# Side-chain replacements in a minibinder against a biotin-binding protein

The target is a biotin-binding protein from Alphaproteobacteria, or possibly one domain of it. The binding site spans several strands and their connecting loops, where exposed aliphatic side chains lie among glutamates.

Target sequence: MTDIMIPNLGNEISEAEITEWLVGIGEEVEEGDVVLLISTTKTALEIEAPVSGKISQINFSEGDLVQIGDVVGQIE

The binder is an 83-residue minibinder that meets this surface with its first and third helices.

Starting sequence: SAAQAAEKRRLMRKLYRPFKAAAVPFLEDKKARGLEPTDEEVARIVDRIIRKAGIRPGSSAYEAQMGFPQRVFAMRWKRIRNQ

The two are predicted to dock like this:
């Protein structure tokens, strides 16, 4: 079981908006697949699957605000 | 349906990096010249990538990913304009 987490976005930026999920619960992914798009006031970022496996949890919806270190989903 | 949504997301994952790879240099050029990307210019780039991926206009796969490329270009434009 591996968490999908919001990475360090820089010292000035601690918050991001979830723009779009590219996966749903039960879907298979490979390590390195882009699974989530997030945006801040200054930039847009991709979150990649940290391991191959099945998406077991999605904890936030598109439009939600998230912070550095938030667990946004899980892979098993 | 759930199966249709899953297939749409799988296609989006497949196409995201090609769309980004096309979007970034095009949009950086637009910023460097003080120009705005036009919808027609974006549509031409997107069409080329979709066709290269073997997805034909009017197919169920084409319909499933409509709107997503425009969102990718908009997302990348936001990043580039604010640099």
């Amino acid at each position: 079981m591996t968490d999908i987490m919001i990475p360090n976005l820089g010292n000035e930026i601690s918050e991001a908006e979830i723009t779009e999920w590219l996966v749903g619960i039960g879907e298979e992914v490979e390590e390195g697949d882009v699974v989530l798009l997030i945006s801040t006031t200054k930039t847009a970022l991709e979150i990649e699957a940290p391991v191959s496996g099945k998406i077991s949890q999605i904890n936030f919806s598109e439009g939600d605000l998230v912070q550095i270190g938030d667990v946004v989903g899980q892979i098993e | 349906s759930a199966a249709q949504a899953a297939e749409k997301r799988r296609l989006m994952r497949k196409l995201y990096r090609p769309f980004k790879a096309a979007a970034v240099p095009f949009l950086e050029d637009k910023k460097a010249r003080g120009l705005e990307p036009t919808d027609e210019e974006v549509a031409r780039i997107v069409d080329r990538i979709i066709r290269k991926a073997g997805i034909r206009p009017g197919s169920s796969a084409y319909e499933a990913q409509m709107g997503f490329p425009q969102r990718v270009f908009a997302m990348r434009w936001k990043r580039i304009r604010n640099q």

All structures and binding effects here come from computation, not measurement. Each candidate is built on and compared with the current lead, meaning the best design up to that point.

## 1. A21P/K78R

The first candidate, A21P/K78R, is predicted to bind far worse than the start. Binder A21 has no steady target contact, while K78 in helix 3 hydrogen-bonds to the backbone of target T40. The candidate cannot be placed reliably on the target, so its contacts are unknown. Proline lacks a backbone NH and could distort helix 1, making it the likelier culprit, though the replacements are not separated.

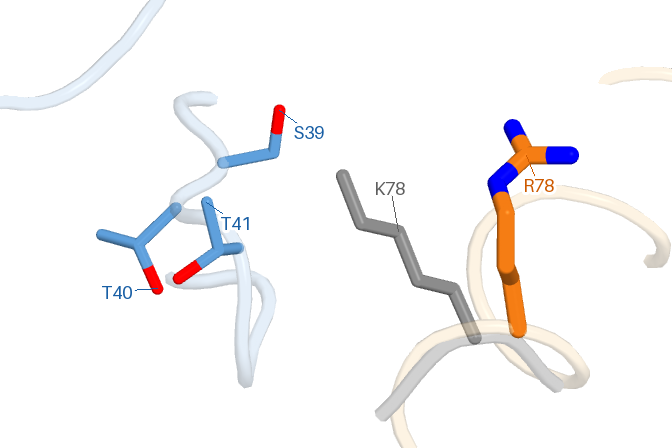
K78R near target S39, T40 and T41, overlaid on the earlier pose, with the old side chain gray, the new one orange and target residues blue. Throughout, dashed lines are the polar contacts of just the one model drawn; only those that persist from model to model count as bonds in the text.

## 2. R9L

R9L is expected to reduce affinity sharply. In helix 1, R9 lies against target L22 and V23 and forms a salt bridge with target E27. With leucine, no dependable binding arrangement emerges. Leucine might suit the hydrophobic neighbors, but it offers nothing to a carboxylate, which suggests that this position needs a polar group for E27.

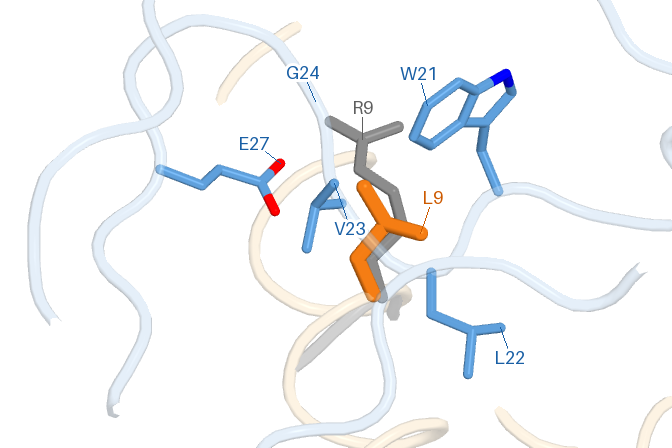
R9L overlaid on the earlier pose, beside target L22, V23 and E27.

## 3. R76H

With R76H, the design is predicted to bind far better, and it becomes the current lead. Binder R76 in helix 3 forms a salt bridge with target E46, whereas histidine only grazes target A44 and E46. Meanwhile, binder M75 gains contact with target T19, and binder R79 with target A44.

Why would giving up a salt bridge help? Binder Y16 and K20 already engage E46, so the arginine may crowd that spot, and a shorter side chain may let helix 3 settle more closely.

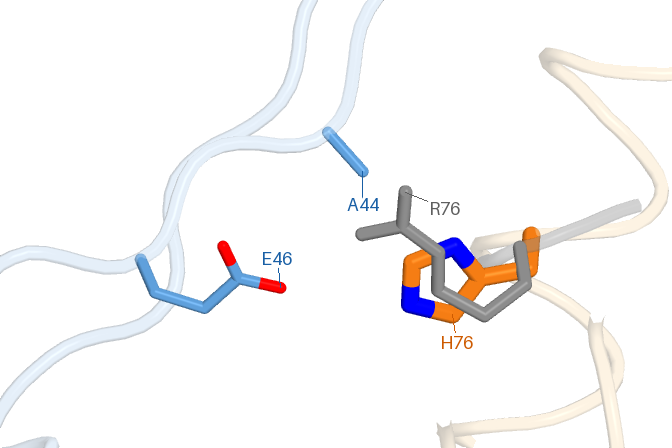
R76H with target A44 and E46.

## 4. R9N/K78T

R9N/K78T is expected to enhance affinity, and both replacements join R76H in the current lead. Binder N9 still rests against target L22, V23 and E27, with a hydrogen bond to E27 replacing the salt bridge. Binder T78 touches target T41, as the lysine does, while binder M12 loses contact with target E20. Asparagine preserves a polar partner for E27, which may be why it is tolerated, but the contacts do not explain the gain.

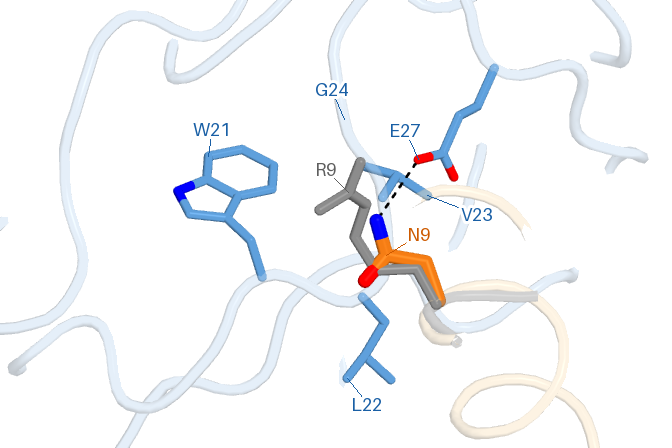
R9N beside target L22, V23 and E27.

## 5. Y16F/R79M

The pair Y16F/R79M is predicted to destabilize the complex severely. In helix 1, phenylalanine keeps the tyrosine's contacts with target V34, L37 and E46, but lacks the hydroxyl that hydrogen-bonds to E46. In helix 3, R79 spans target K42, T43 and A44, while methionine reaches only T43. Binder R13 also loses its hydrogen bond to the backbone of target E28. The missing hydroxyl is a plausible cause, although either replacement could contribute.

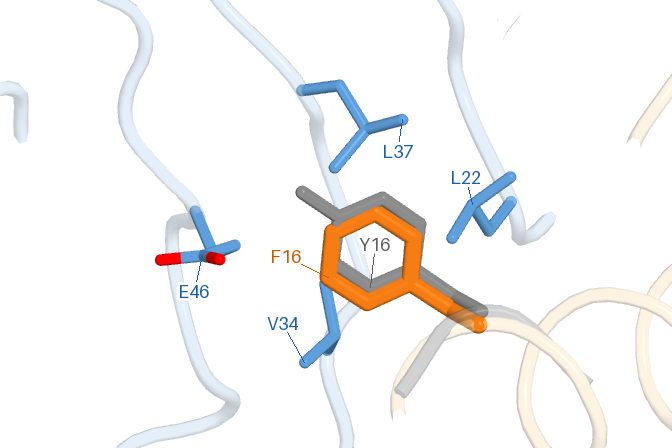
Y16F among target L22, V34, L37 and E46.

## 6. N9R/M12K

The N9R/M12K candidate is expected to be a weaker binder. Binder R9 regains its salt bridge with target E27, and K12 adds one with target E20 while staying against target L22, as methionine does. Elsewhere, binder R13, M75 and R79 lose their contacts with target E28, T19 and A44, respectively. The new charge pairs may come at the expense of the overall fit.

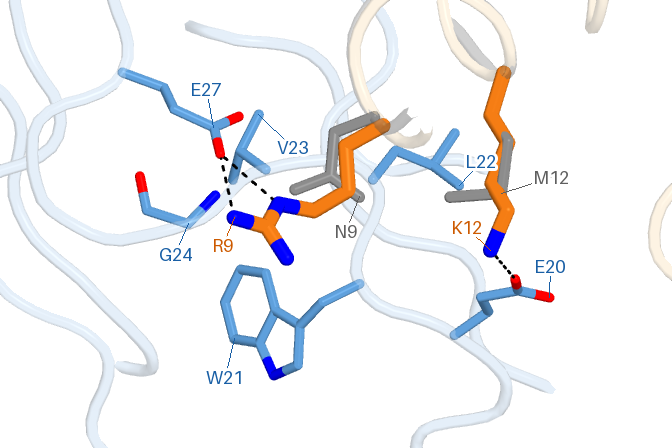
N9R/M12K with target E20, L22, V23 and E27.

## 7. P69G/R79A

P69G/R79A is predicted to be helpful, so the current lead takes on both replacements. Neither proline nor glycine at binder position 69 has a lasting target contact. Binder A79 keeps the arginine's contact with target T43 but gives up K42 and A44. Binder M12, F68 and H76 gain contacts with target E20, L37 and A44, respectively. Removing a proline from helix 3, trimming a bulky side chain, or both may allow that helix to seat better.

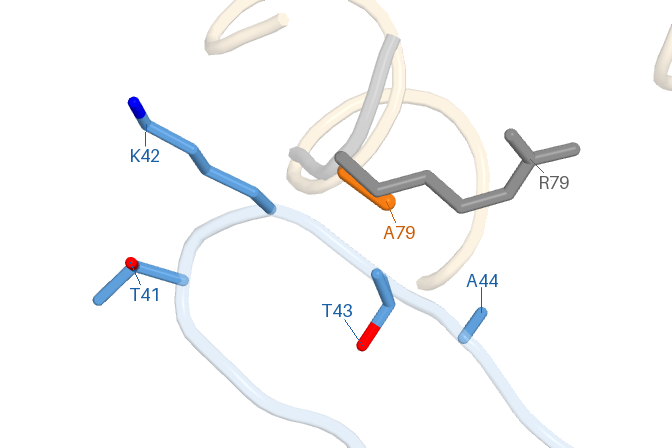
R79A beside target T41, K42, T43 and A44.

## 8. F68N

On its own, F68N is predicted to be very harmful. The ring of binder F68 in helix 3 covers target E20, L22 and L37, whereas asparagine merely brushes E20. Binder M12, M75 and H76 also lose contact with target E20, T19 and A44, respectively. A small polar amide is a poor match for exposed leucines, and the wider losses suggest that the ring helps position its neighbors.

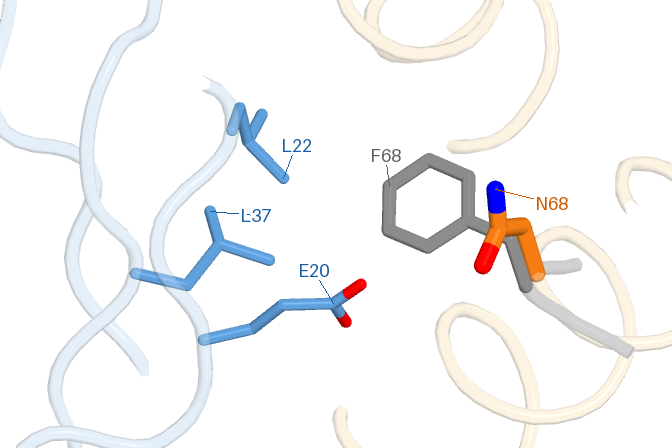
F68N with target E20, L22 and L37.

## 9. N9Y/F68M

A much weaker binder is expected from N9Y/F68M. Binder Y9 lies along target L22, V23, G24 and E27, but without asparagine's hydrogen bond to E27. Binder M68 retains target E20 and loses L22 and L37. Although binder Y16 picks up target L22, binder A6 loses target E27, and binder R13 loses target E28 and V29. A flexible methionine may be no substitute for the broad ring, and tyrosine may displace helix 1, but their shares are unresolved.

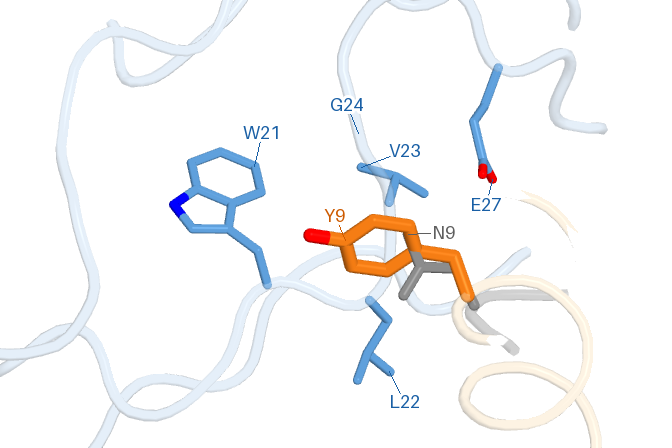
N9Y alongside target L22, V23, G24 and E27.

## 10. N9R/E40D

N9R/E40D is predicted to be harmless but no improvement, so the current lead stays. Binder R9 swaps the hydrogen bond to target E27 for a salt bridge, while binder R13 loses its bond to the target E28 backbone. Binder position 40, in helix 2, makes no consistent target contact with either acid. Arginine and asparagine appear to be comparable partners for E27 here.

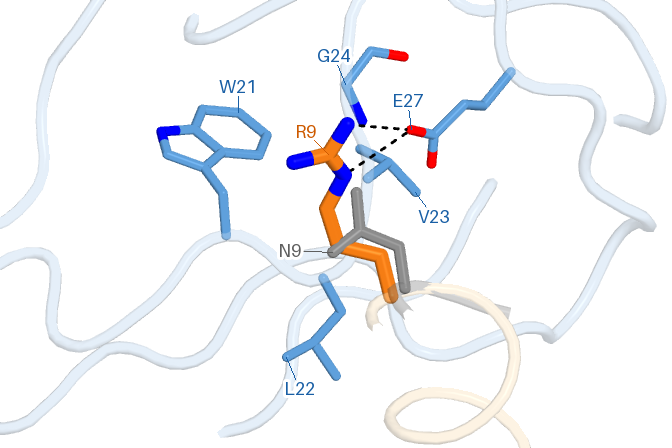
N9R near target L22, V23 and E27.

## 11. A6N/A79T

Together, A6N/A79T are expected to reduce affinity. Binder N6 contacts target E27, as alanine does, and binder T79 extends from target T43 to K42 and A44. However, binder H76 loses target A44, and binder R13 and N82 lose their hydrogen bonds to the backbones of target E28 and T41, respectively. The branched threonine may crowd the target loop, and both new residues favor helices less than alanine does.

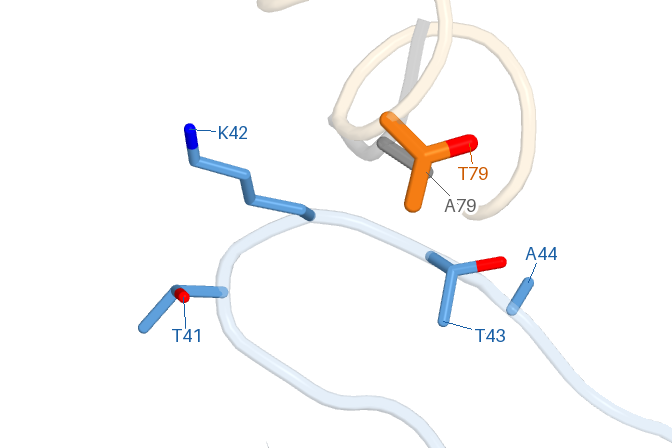
A79T with target T41, K42, T43 and A44.

## 12. A5L/R13Q

The design carrying A5L/R13Q is predicted to bind worse. Binder position 5 only skims target E27 before and after. Binder R13 does much more: it hydrogen-bonds to the backbones of target L22 and E28, lies against L22, V23 and V29, and forms a salt bridge with E27. Glutamine keeps only the L22 interactions, probably because it lacks the reach and charge, making it the likelier cause. Elsewhere, binder M12 loses target E20, and contact with target K42 passes from binder N82 to A79.

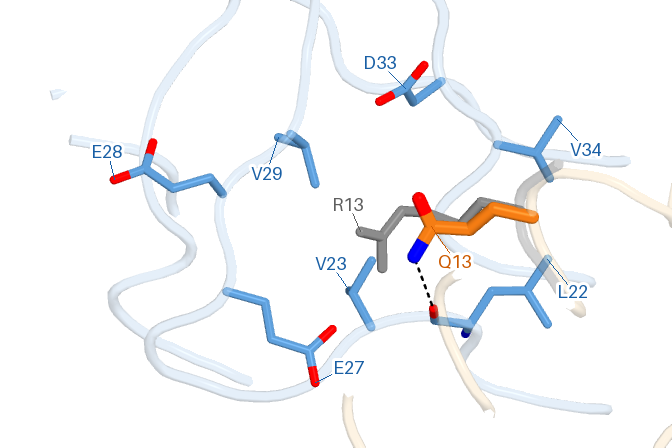
R13Q among target L22, V23, E27, E28 and V29.

## 13. K20S/R71A

K20S/R71A is predicted to destabilize the complex greatly. Binder K20 forms a salt bridge with target E46, and binder R71 with target E20. Serine hardly reaches E46, and alanine has no steady contact. Binder H76 also loses target A44, while binder N82 and Q83 let go of target K42. The salt bridges plausibly secure helices 1 and 3 to the acidic surface, though this candidate cannot show which matters more.

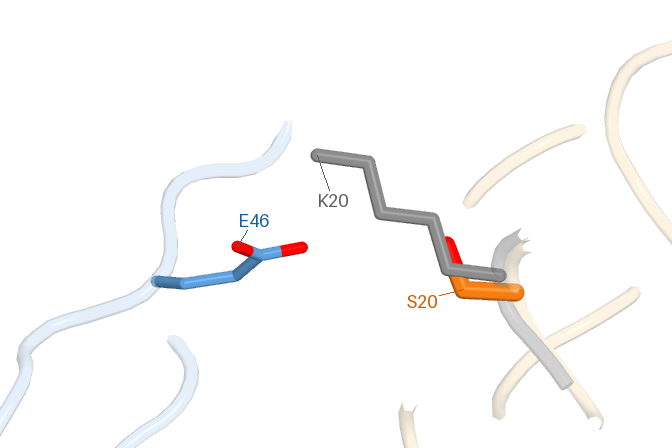
K20S beside target E46.

## 14. N9R/K30Q

Predicted affinity is essentially unchanged by N9R/K30Q, and neither replacement is kept. Binder R9 touches target L22, V23 and E27 just as asparagine does, with a salt bridge in place of the hydrogen bond. Binder position 30 has no regular target contact as lysine or glutamine. Again, a charged partner for E27 seems no better at position 9 than a neutral hydrogen-bond donor.

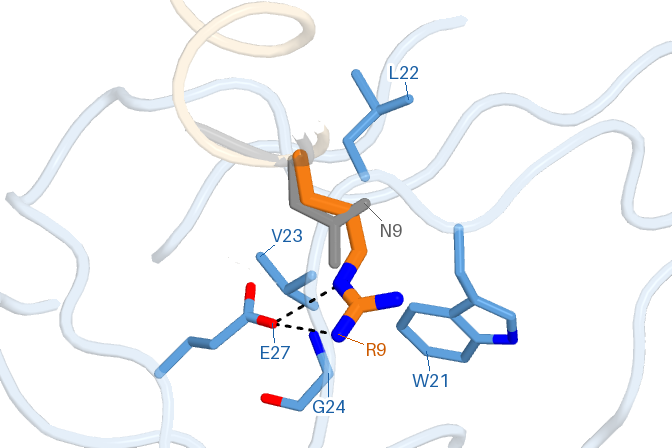
N9R with target L22, V23, G24 and E27.

## 15. R13I/Y16S

R13I/Y16S is expected to give a far weaker binder. No reliable complex is modelled, so only the old contacts offer clues. Isoleucine cannot reproduce binder R13's salt bridge to target E27 or its hydrogen bonds to the target backbone. Serine has a hydroxyl, but lacks the ring with which binder Y16 covers target V34 and L37 and reaches E46. Helix 1 probably loses much of its grip.

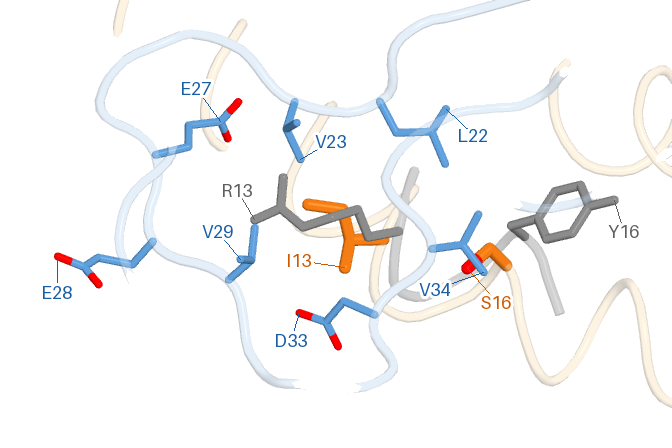
R13I/Y16S with target L22, E27, E28, V29 and V34.

## 16. R13A/K20E

A large drop in affinity is predicted for R13A/K20E. Its position on the target is also uncertain. Alanine removes the side chain that links binder position 13 to target L22, V23, E27, E28 and V29. At binder position 20, glutamate puts a negative charge where lysine pairs with target E46. Lost attraction and added repulsion could both contribute.

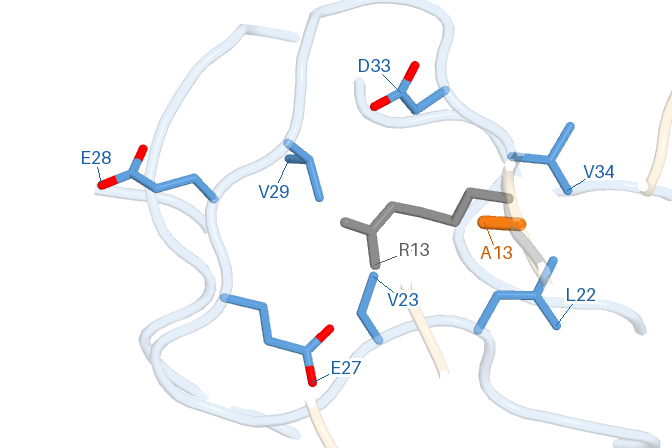
R13A overlaid on the earlier pose, near target L22, V23, E27, E28 and V29.

## 17. T78R

T78R is predicted to bind about as well as the current lead, which stays in place. Both threonine and arginine make only glancing contact with target T41, so binder position 78 appears to contribute little in this background.

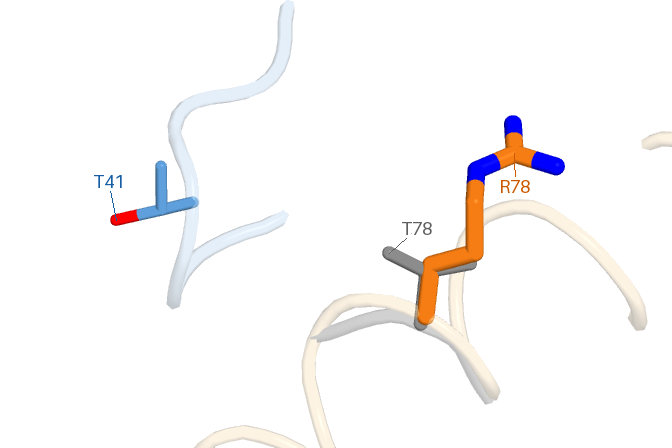
T78R beside target T41.

## The best design and what the target wants

The best design is candidate 7, which carries R9N/P69G/R76H/K78T/R79A. It is predicted to bind far better than the start, and its interface is modelled with confidence.

Final sequence: SAAQAAEKNRLMRKLYRPFKAAAVPFLEDKKARGLEPTDEEVARIVDRIIRKAGIRPGSSAYEAQMGFGQRVFAMHWTAIRNQ

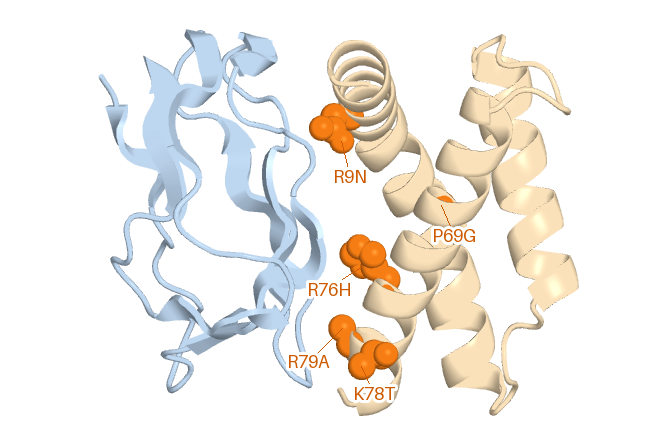
The final complex, with the target pale blue, the binder pale orange and side chains that differ from the start as orange spheres.

The predictions favor a binder that covers the target's aliphatic patch. The clearest case is an aromatic ring at binder position 68, over target L22 and L37. Binder Y16 adds a ring over target V34 and L37 and a hydroxyl for E46, while binder M12 and M75 supply further nonpolar contact.

Around that patch, they favor long, positive side chains: binder R13 for target E27 and the nearby backbone, binder K20 for target E46, and binder R71 for target E20. The evidence for these, as for Y16, comes from paired replacements. Binder R17 pairs with target E48 but is never varied. Binder position 9 does best with asparagine or arginine bonding to target E27.

More positive charge is not always favored, however. In helix 3, histidine is strongly preferred to arginine at position 76, alanine at 79 appears in the best combination, and position 78 accepts threonine or arginine. The predictions argue against leucine at binder position 9, removing the ring at 68, and stripping or reversing the charges at 13, 20 and 71. More tentatively, they also discourage dropping the hydroxyl at 16 or placing proline within helix 1.